Client: The target is a TetR/AcrR family transcriptional regulator from Hyphomicrobiales: MDIRTAILNSAETRMRRGGFHACSFREIAADVGIKSASVHYYFQTKEDLGSALVARYREKVLSALGSPADGRPLALKLETMRAVFRGGLTGGEGACLCGILAAQDASLPAAVRTAVRDFFDGCNEWLRGAAVSSGAENPEAIALQVTALLQGALIQAVALDSVESYDIATARLASLGM

The starting minibinder is: SEKEQIEKQIDALLDVVEQDLKGIKKNLEKAKKMKDKEEKEKAIKEGITNSEEVKRLLDLIIELFKKL

Folding the sequences together gives this model.
Amino acid sequence: MDIRTAILNSAETRMRRGGFHACSFREIAADVGIKSASVHYYFQTKEDLGSALVARYREKVLSALGSPADGRPLALKLETMRAVFRGGLTGGEGACLCGILAAQDASLPAAVRTAVRDFFDGCNEWLRGAAVSSGAENPEAIALQVTALLQGALIQAVALDSVESYDIATARLASLGM
Amino acid sequence: SEKEQIEKQIDALLDVVEQDLKGIKKNLEKAKKMKDKEEKEKAIKEGITNSEEVKRLLDLIIELFKKL
């Protein structure tokens, strides 16, 4: 694993647990086993680190979802998205990185806030494309409702320490795609 | 290309599966050490549910391989 990736992994773990401000270059350097100056070589500022981290996270999520127009039924595409976000609960990583950061909006550096917006735009665009491809009515409503449901279910599951609550809350996800 | 996009999706889903399996392993290791019967049974049931979700992801990955 290269050093840049190790820095991003450390930052993701810390920010998913404690938000943007719960992460310092000194702590990241300790996690990775390098000097703080070496972290600055890869990311000059915490803003640069945060925006790169969120962009990487967006790419991981959207890559796992695949093409919105891949010909599978909408219900199965929605189930894929549900399962991808569920992985954070089972893997011990917690809720969605961008959901946590979005709650901090006013306290985030501008580039990080923009990257968080780009994540939600990407998820909503994917959902709208999946809904359009399936001929569903109201693609924008589907996108916003599914995104809100999954984010809320993740936050609730963390607060209740209950993956089961996520499963119950998202059990009717496919009916939103009608 | 469509083939490259499918391969990228497979890689991303394999990463999700790996994270899920690490979580299942950690929780079952804790369950092995539990003394309270009810807590242990709940942990085992959670492991079963989580394993079923991993299987759904693996089934999707296998279907994606069929498109290559």

Where do they meet?

Consultant: At a mostly helical patch of the target, around E59–G66, R72 and T80–G92. The binder's first helix contributes K8, Q9, A12, L13 and D20, and its second N50, E53, R56, L57 and L60. All structures and outcomes here are computational estimates, and none has been measured.

Client: What does Q19→M do in the first helix?

Consultant: It is predicted to be advantageous. Glutamine only grazes the target's G91 and E93, whereas methionine lies against G87 and G91. Glycines leave backbone exposed, which a flexible nonpolar chain can plausibly cover. The binder's V16 also gains contact with target V84, though its N50 stops leaning on T90. This becomes the current lead.

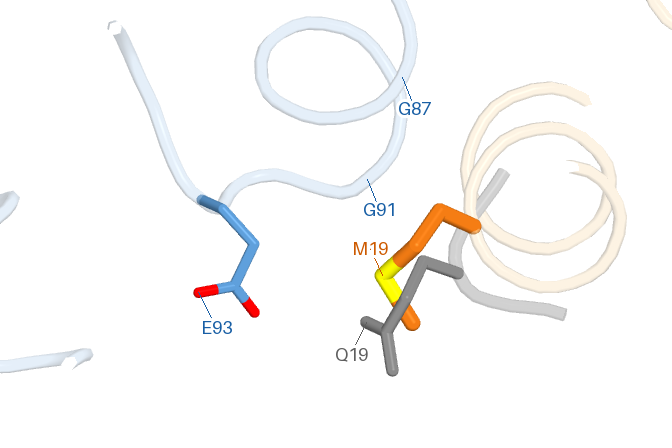
Q19→M beside target G87, G91 and E93, with the old side chain gray, the new one orange and target residues blue. Dashes in these pictures mark polar contacts in a single prediction; only those that persist from model to model count as bonds in the text.

Client: And K8→H, on that lead?

Consultant: The replacement is predicted to be damaging. Lysine forms a salt bridge with target E59; histidine hydrogen-bonds to E59 and S63 instead. Being shorter and mostly neutral, it probably cannot make up for the lost charge pairing.

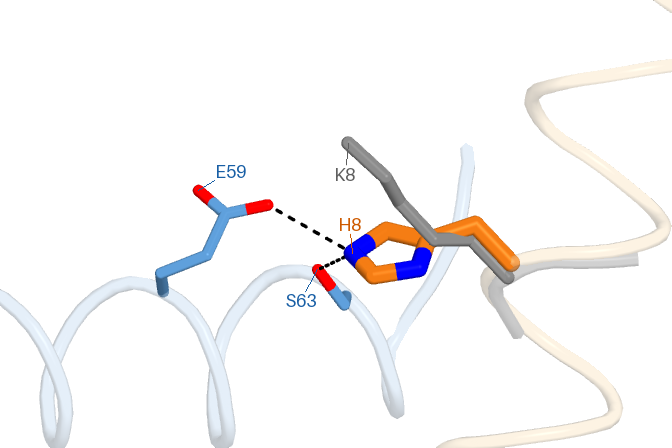
K8→H with target E59 and S63.

Client: What about N50→F, in the second helix?

Consultant: That is predicted to be severely damaging. Asparagine hydrogen-bonds to target R86, which phenylalanine's ring cannot do. The variant has no reliable modelled placement, so bulk and lost polarity are only possible causes.

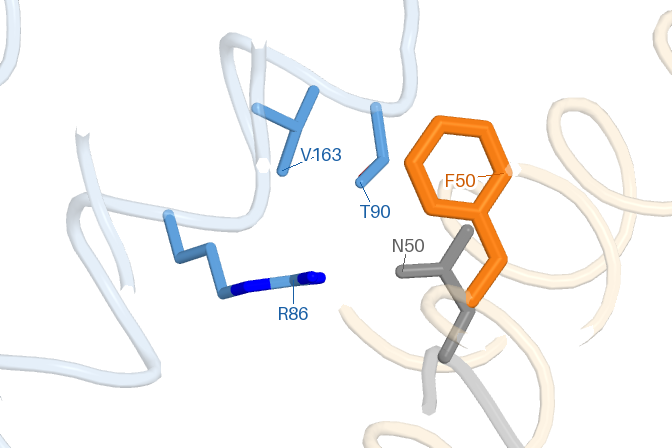
N50→F near target R86, T90 and V163.

Client: How does E53→D fare?

Consultant: It is predicted to be tolerated, with no real change. Aspartate keeps the salt bridge to target R82, adds one to R86 and sits clear of D167, but remains near the like charge of E79. The lead keeps glutamate.

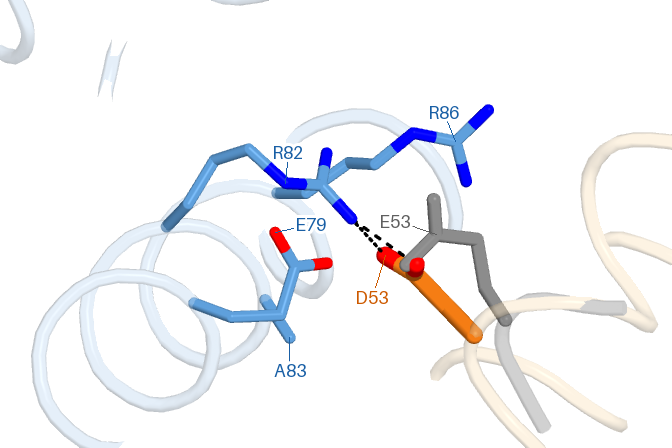
E53→D among target E79, R82, A83 and R86.

Client: And E53→I?

Consultant: This one is predicted to be advantageous. Isoleucine gives up the bridge to target R82 but still rests against R86, and no longer brings negative charge near E79 and D167. The binder's R56 loses both a bridge to E79 and an unfavorable approach to R82. Nonpolar contact seems to suit this mixed-charge patch better than an acid does. I53 joins M19 in the current lead.

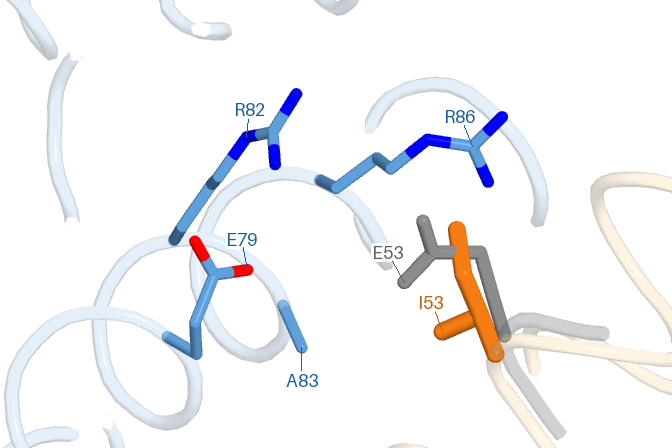
E53→I among target E79, R82, A83 and R86.

Client: What happens with Q9→N?

Consultant: It is predicted to be highly damaging. Glutamine lies along target S63, A64 and G66 and hydrogen-bonds to the backbone of A64 and L65. Asparagine, a carbon shorter, bonds to the backbone of S63 and A64 instead and loses that close fit, while binder L60 leaves target R72. Reach appears to matter here.

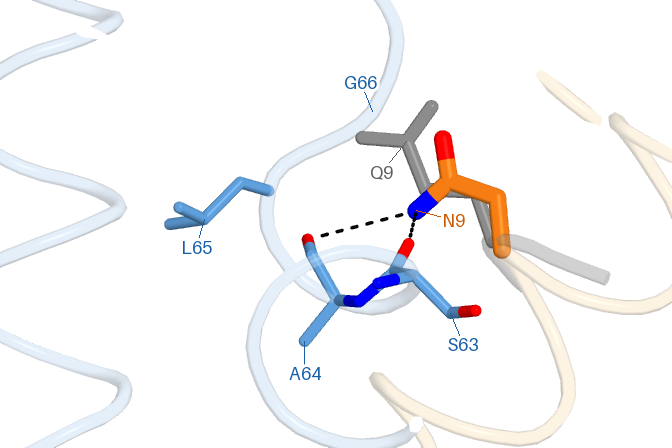
Q9→N alongside target S63, A64, L65 and G66.

Client: How about A12→D?

Consultant: The prediction is that it is severely damaging. Alanine nestles against target S63 and A64, and with aspartate no dependable binding arrangement emerges. Burying a charge in so close a contact would be costly, which may be the reason.

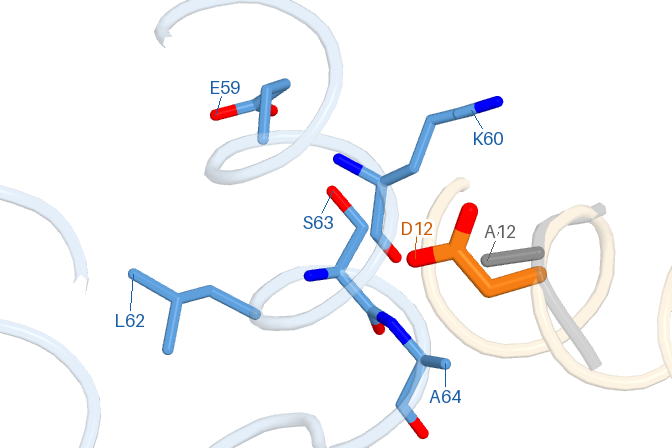
A12→D laid onto the earlier design's pose, with target E59, K60, L62, S63 and A64.

Client: And its neighbor, L13→Y?

Consultant: Also predicted to be very damaging. Leucine touches target A64, while the tyrosine variant cannot be placed with confidence. A rigid ring with a hydroxyl may not fit that space.

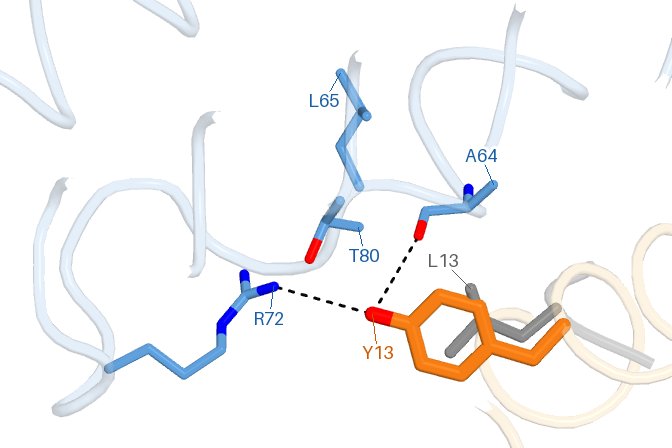
L13→Y near target A64, L65, R72 and T80.

Client: What does N50→Y give?

Consultant: A round predicted to be severely damaging. Unlike phenylalanine, tyrosine can hydrogen-bond, yet the modelled complex is again uncertain. That suggests a ring is a poor substitute for the compact amide facing target R86.

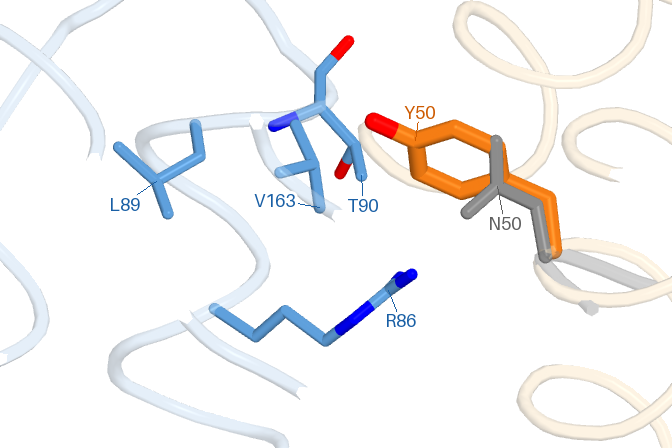
N50→Y laid onto the earlier design's pose, with target R86, L89, T90 and V163.

Client: What about A12→G?

Consultant: It is predicted to be tolerated, leaving things about level. Without the methyl group, the position only brushes target A64. Binder L13 loses its contact with A64, while Q9 gains one with L65, perhaps compensating. Alanine stays.

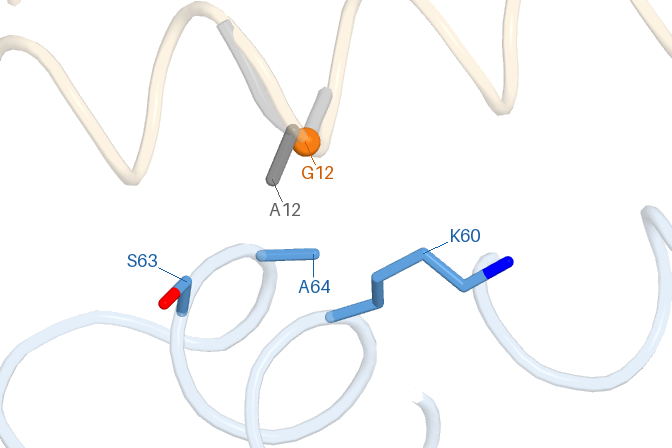
A12→G beside target K60, S63 and A64.

Client: And M19→N?

Consultant: That is predicted to be damaging. Asparagine gains a hydrogen bond to target E93 but abandons methionine's contact with G87 and G91. Covering those glycines seems to be worth more than an exposed polar bond.

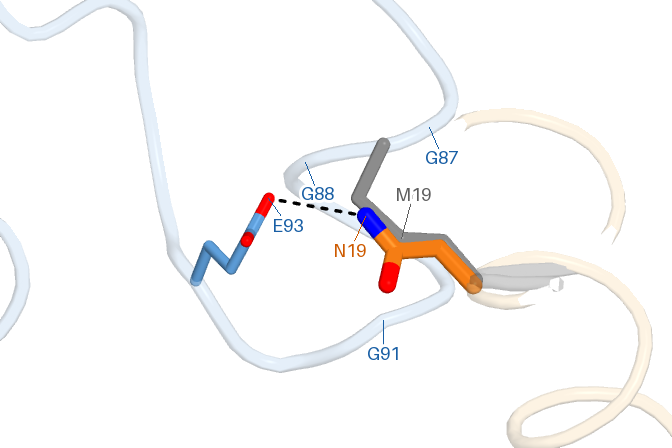
M19→N with target G87, G88, G91 and E93.

Client: What about M19→H?

Consultant: Histidine is likewise predicted to be damaging. It touches target G87 and bonds to E93, but leaves G91. Although binder K8 gains contact with S63, V16 loses target V84 and D20 loses its bond to T90. The polar ring may seat this end of the helix less well.

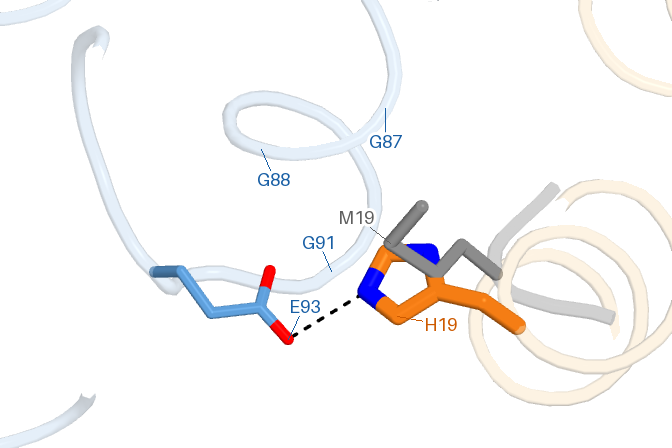
M19→H with target G87, G88, G91 and E93.

Client: How does N50→R turn out?

Consultant: It is predicted to be strongly damaging. Arginine touches and hydrogen-bonds to target T90, but trades the bond to R86 for a like charge beside it. Binder E46 now pairs with R86 while approaching the acidic D167, and binder D20 loses T90. Repulsion may contribute, though size is what all these replacements of N50 share.

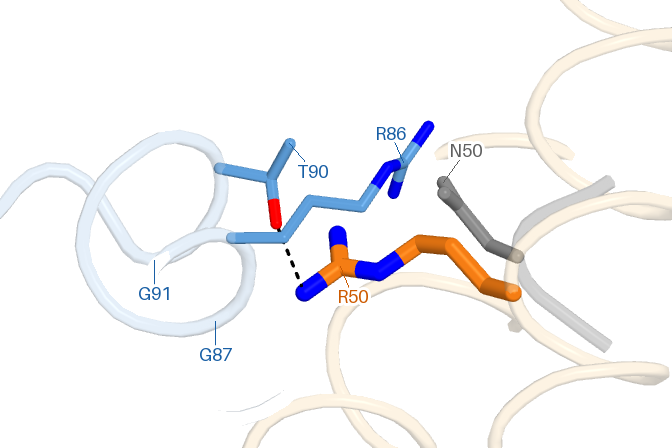
N50→R near target R86, G87, T90 and G91.

Client: And L13→M?

Consultant: It is predicted to be damaging. Both side chains touch target A64, so the contacts don't explain the difference.

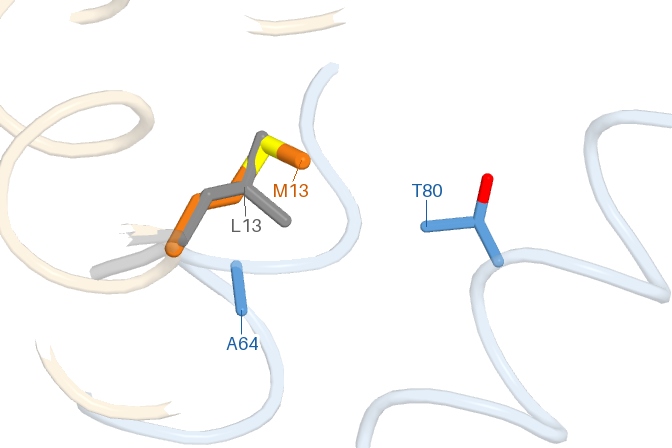
L13→M with target A64 and T80.

Client: What of Q5→E, near the binder's N-terminus?

Consultant: This is predicted to be tolerated, making essentially no difference. Neither residue holds a lasting contact with the target, which probably explains why. The lead is unchanged.

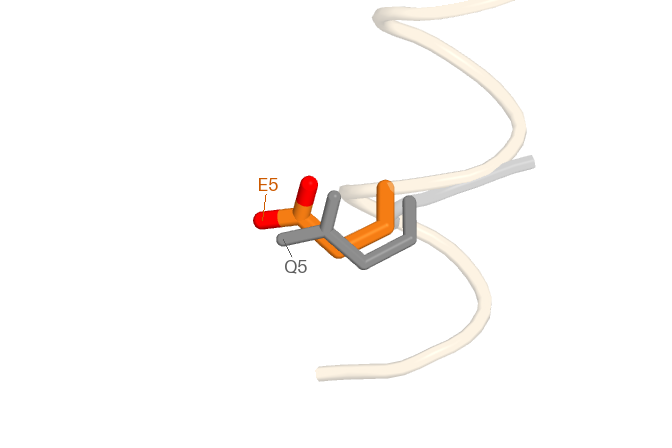
Q5→E, with no target residue close enough to be drawn.

Client: What does A12→W do?

Consultant: It is predicted to be damaging. Tryptophan keeps alanine's contacts with target S63 and A64 and extends to K60, so touching more is not enough. With glycine tolerated and aspartate very costly, the position seems to favor a small, uncharged residue that lets the helices sit close.

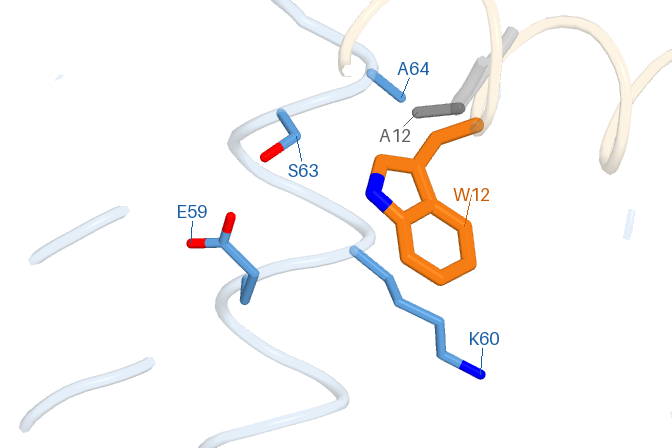
A12→W against target E59, K60, S63 and A64.

Client: And D20→E?

Consultant: That replacement is predicted to be damaging. Glutamate retains the hydrogen bond to target T90, leans against it and adds a salt bridge to R86. These look like gains, so the contacts leave the result unexplained.

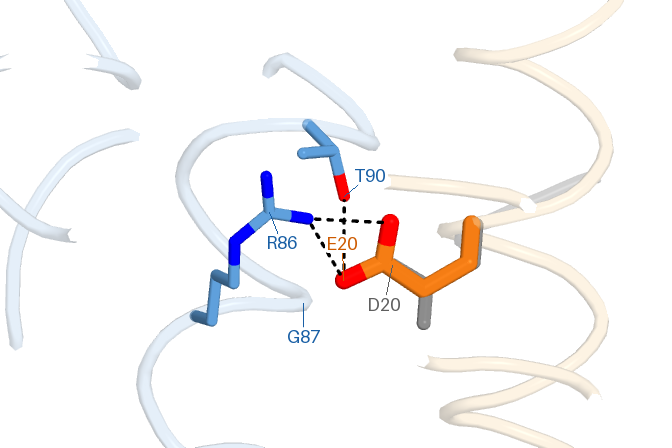
D20→E with target R86, G87 and T90.

Client: How about D20→Y?

Consultant: It is predicted to be advantageous. Where aspartate bonds only to target T90, tyrosine spreads across A83, R86, G87 and T90 and hydrogen-bonds to the backbone of A83 and G87. Its ring plausibly covers the shallow surface while its hydroxyl anchors it. Binder N50 picks up a bond to T90, though M19 loses G91. Y20 enters the current lead.

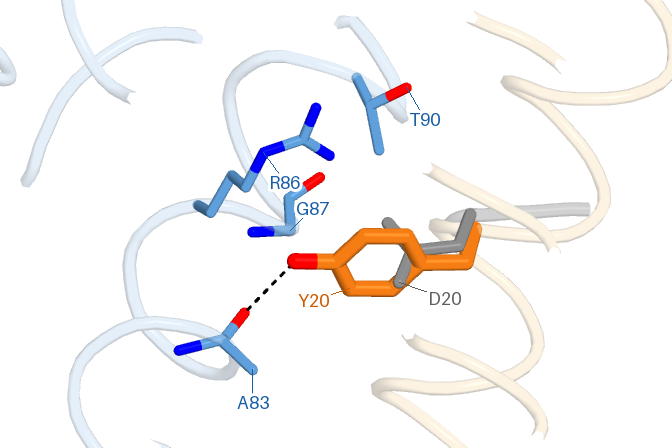
D20→Y with target A83, R86, G87 and T90.

Client: Which design is best overall?

Consultant: The one combining Q19→M, E53→I and D20→Y. It is predicted to be far better than the start, with a confidently modelled interface: SEKEQIEKQIDALLDVVEMYLKGIKKNLEKAKKMKDKEEKEKAIKEGITNSEIVKRLLDLIIELFKKL

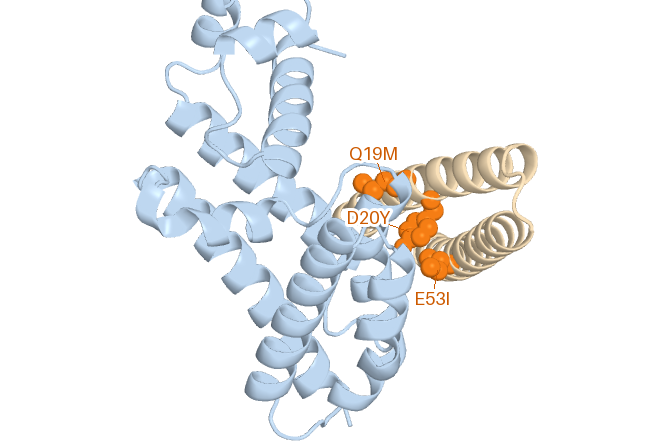
The final complex, with the target pale blue, the binder pale orange and side chains that differ from the start as orange spheres.

Client: So what does this target want from a binder?

Consultant: The predictions favor a close fit at two patches. Around target E59–G66, they favor the binder's K8 for its salt bridge, Q9 for its reach to the backbone, a small uncharged residue at 12 and leucine at 13. Around target A83–T90, they favor flexible, nonpolar M19 over G87, Y20 for broad coverage and backbone bonds, compact polar N50 for R86 and T90, and nonpolar I53 against R86. Binder V16 and L60 also touch target V84 and R72, but were never varied.

They argue against histidine at 8, shortening Q9, charge or bulk at 12, tyrosine or methionine at 13, polar residues at 19 and large side chains at 50. At 20 and 53, they favor uncharged contact over additional salt bridges to the target's R86.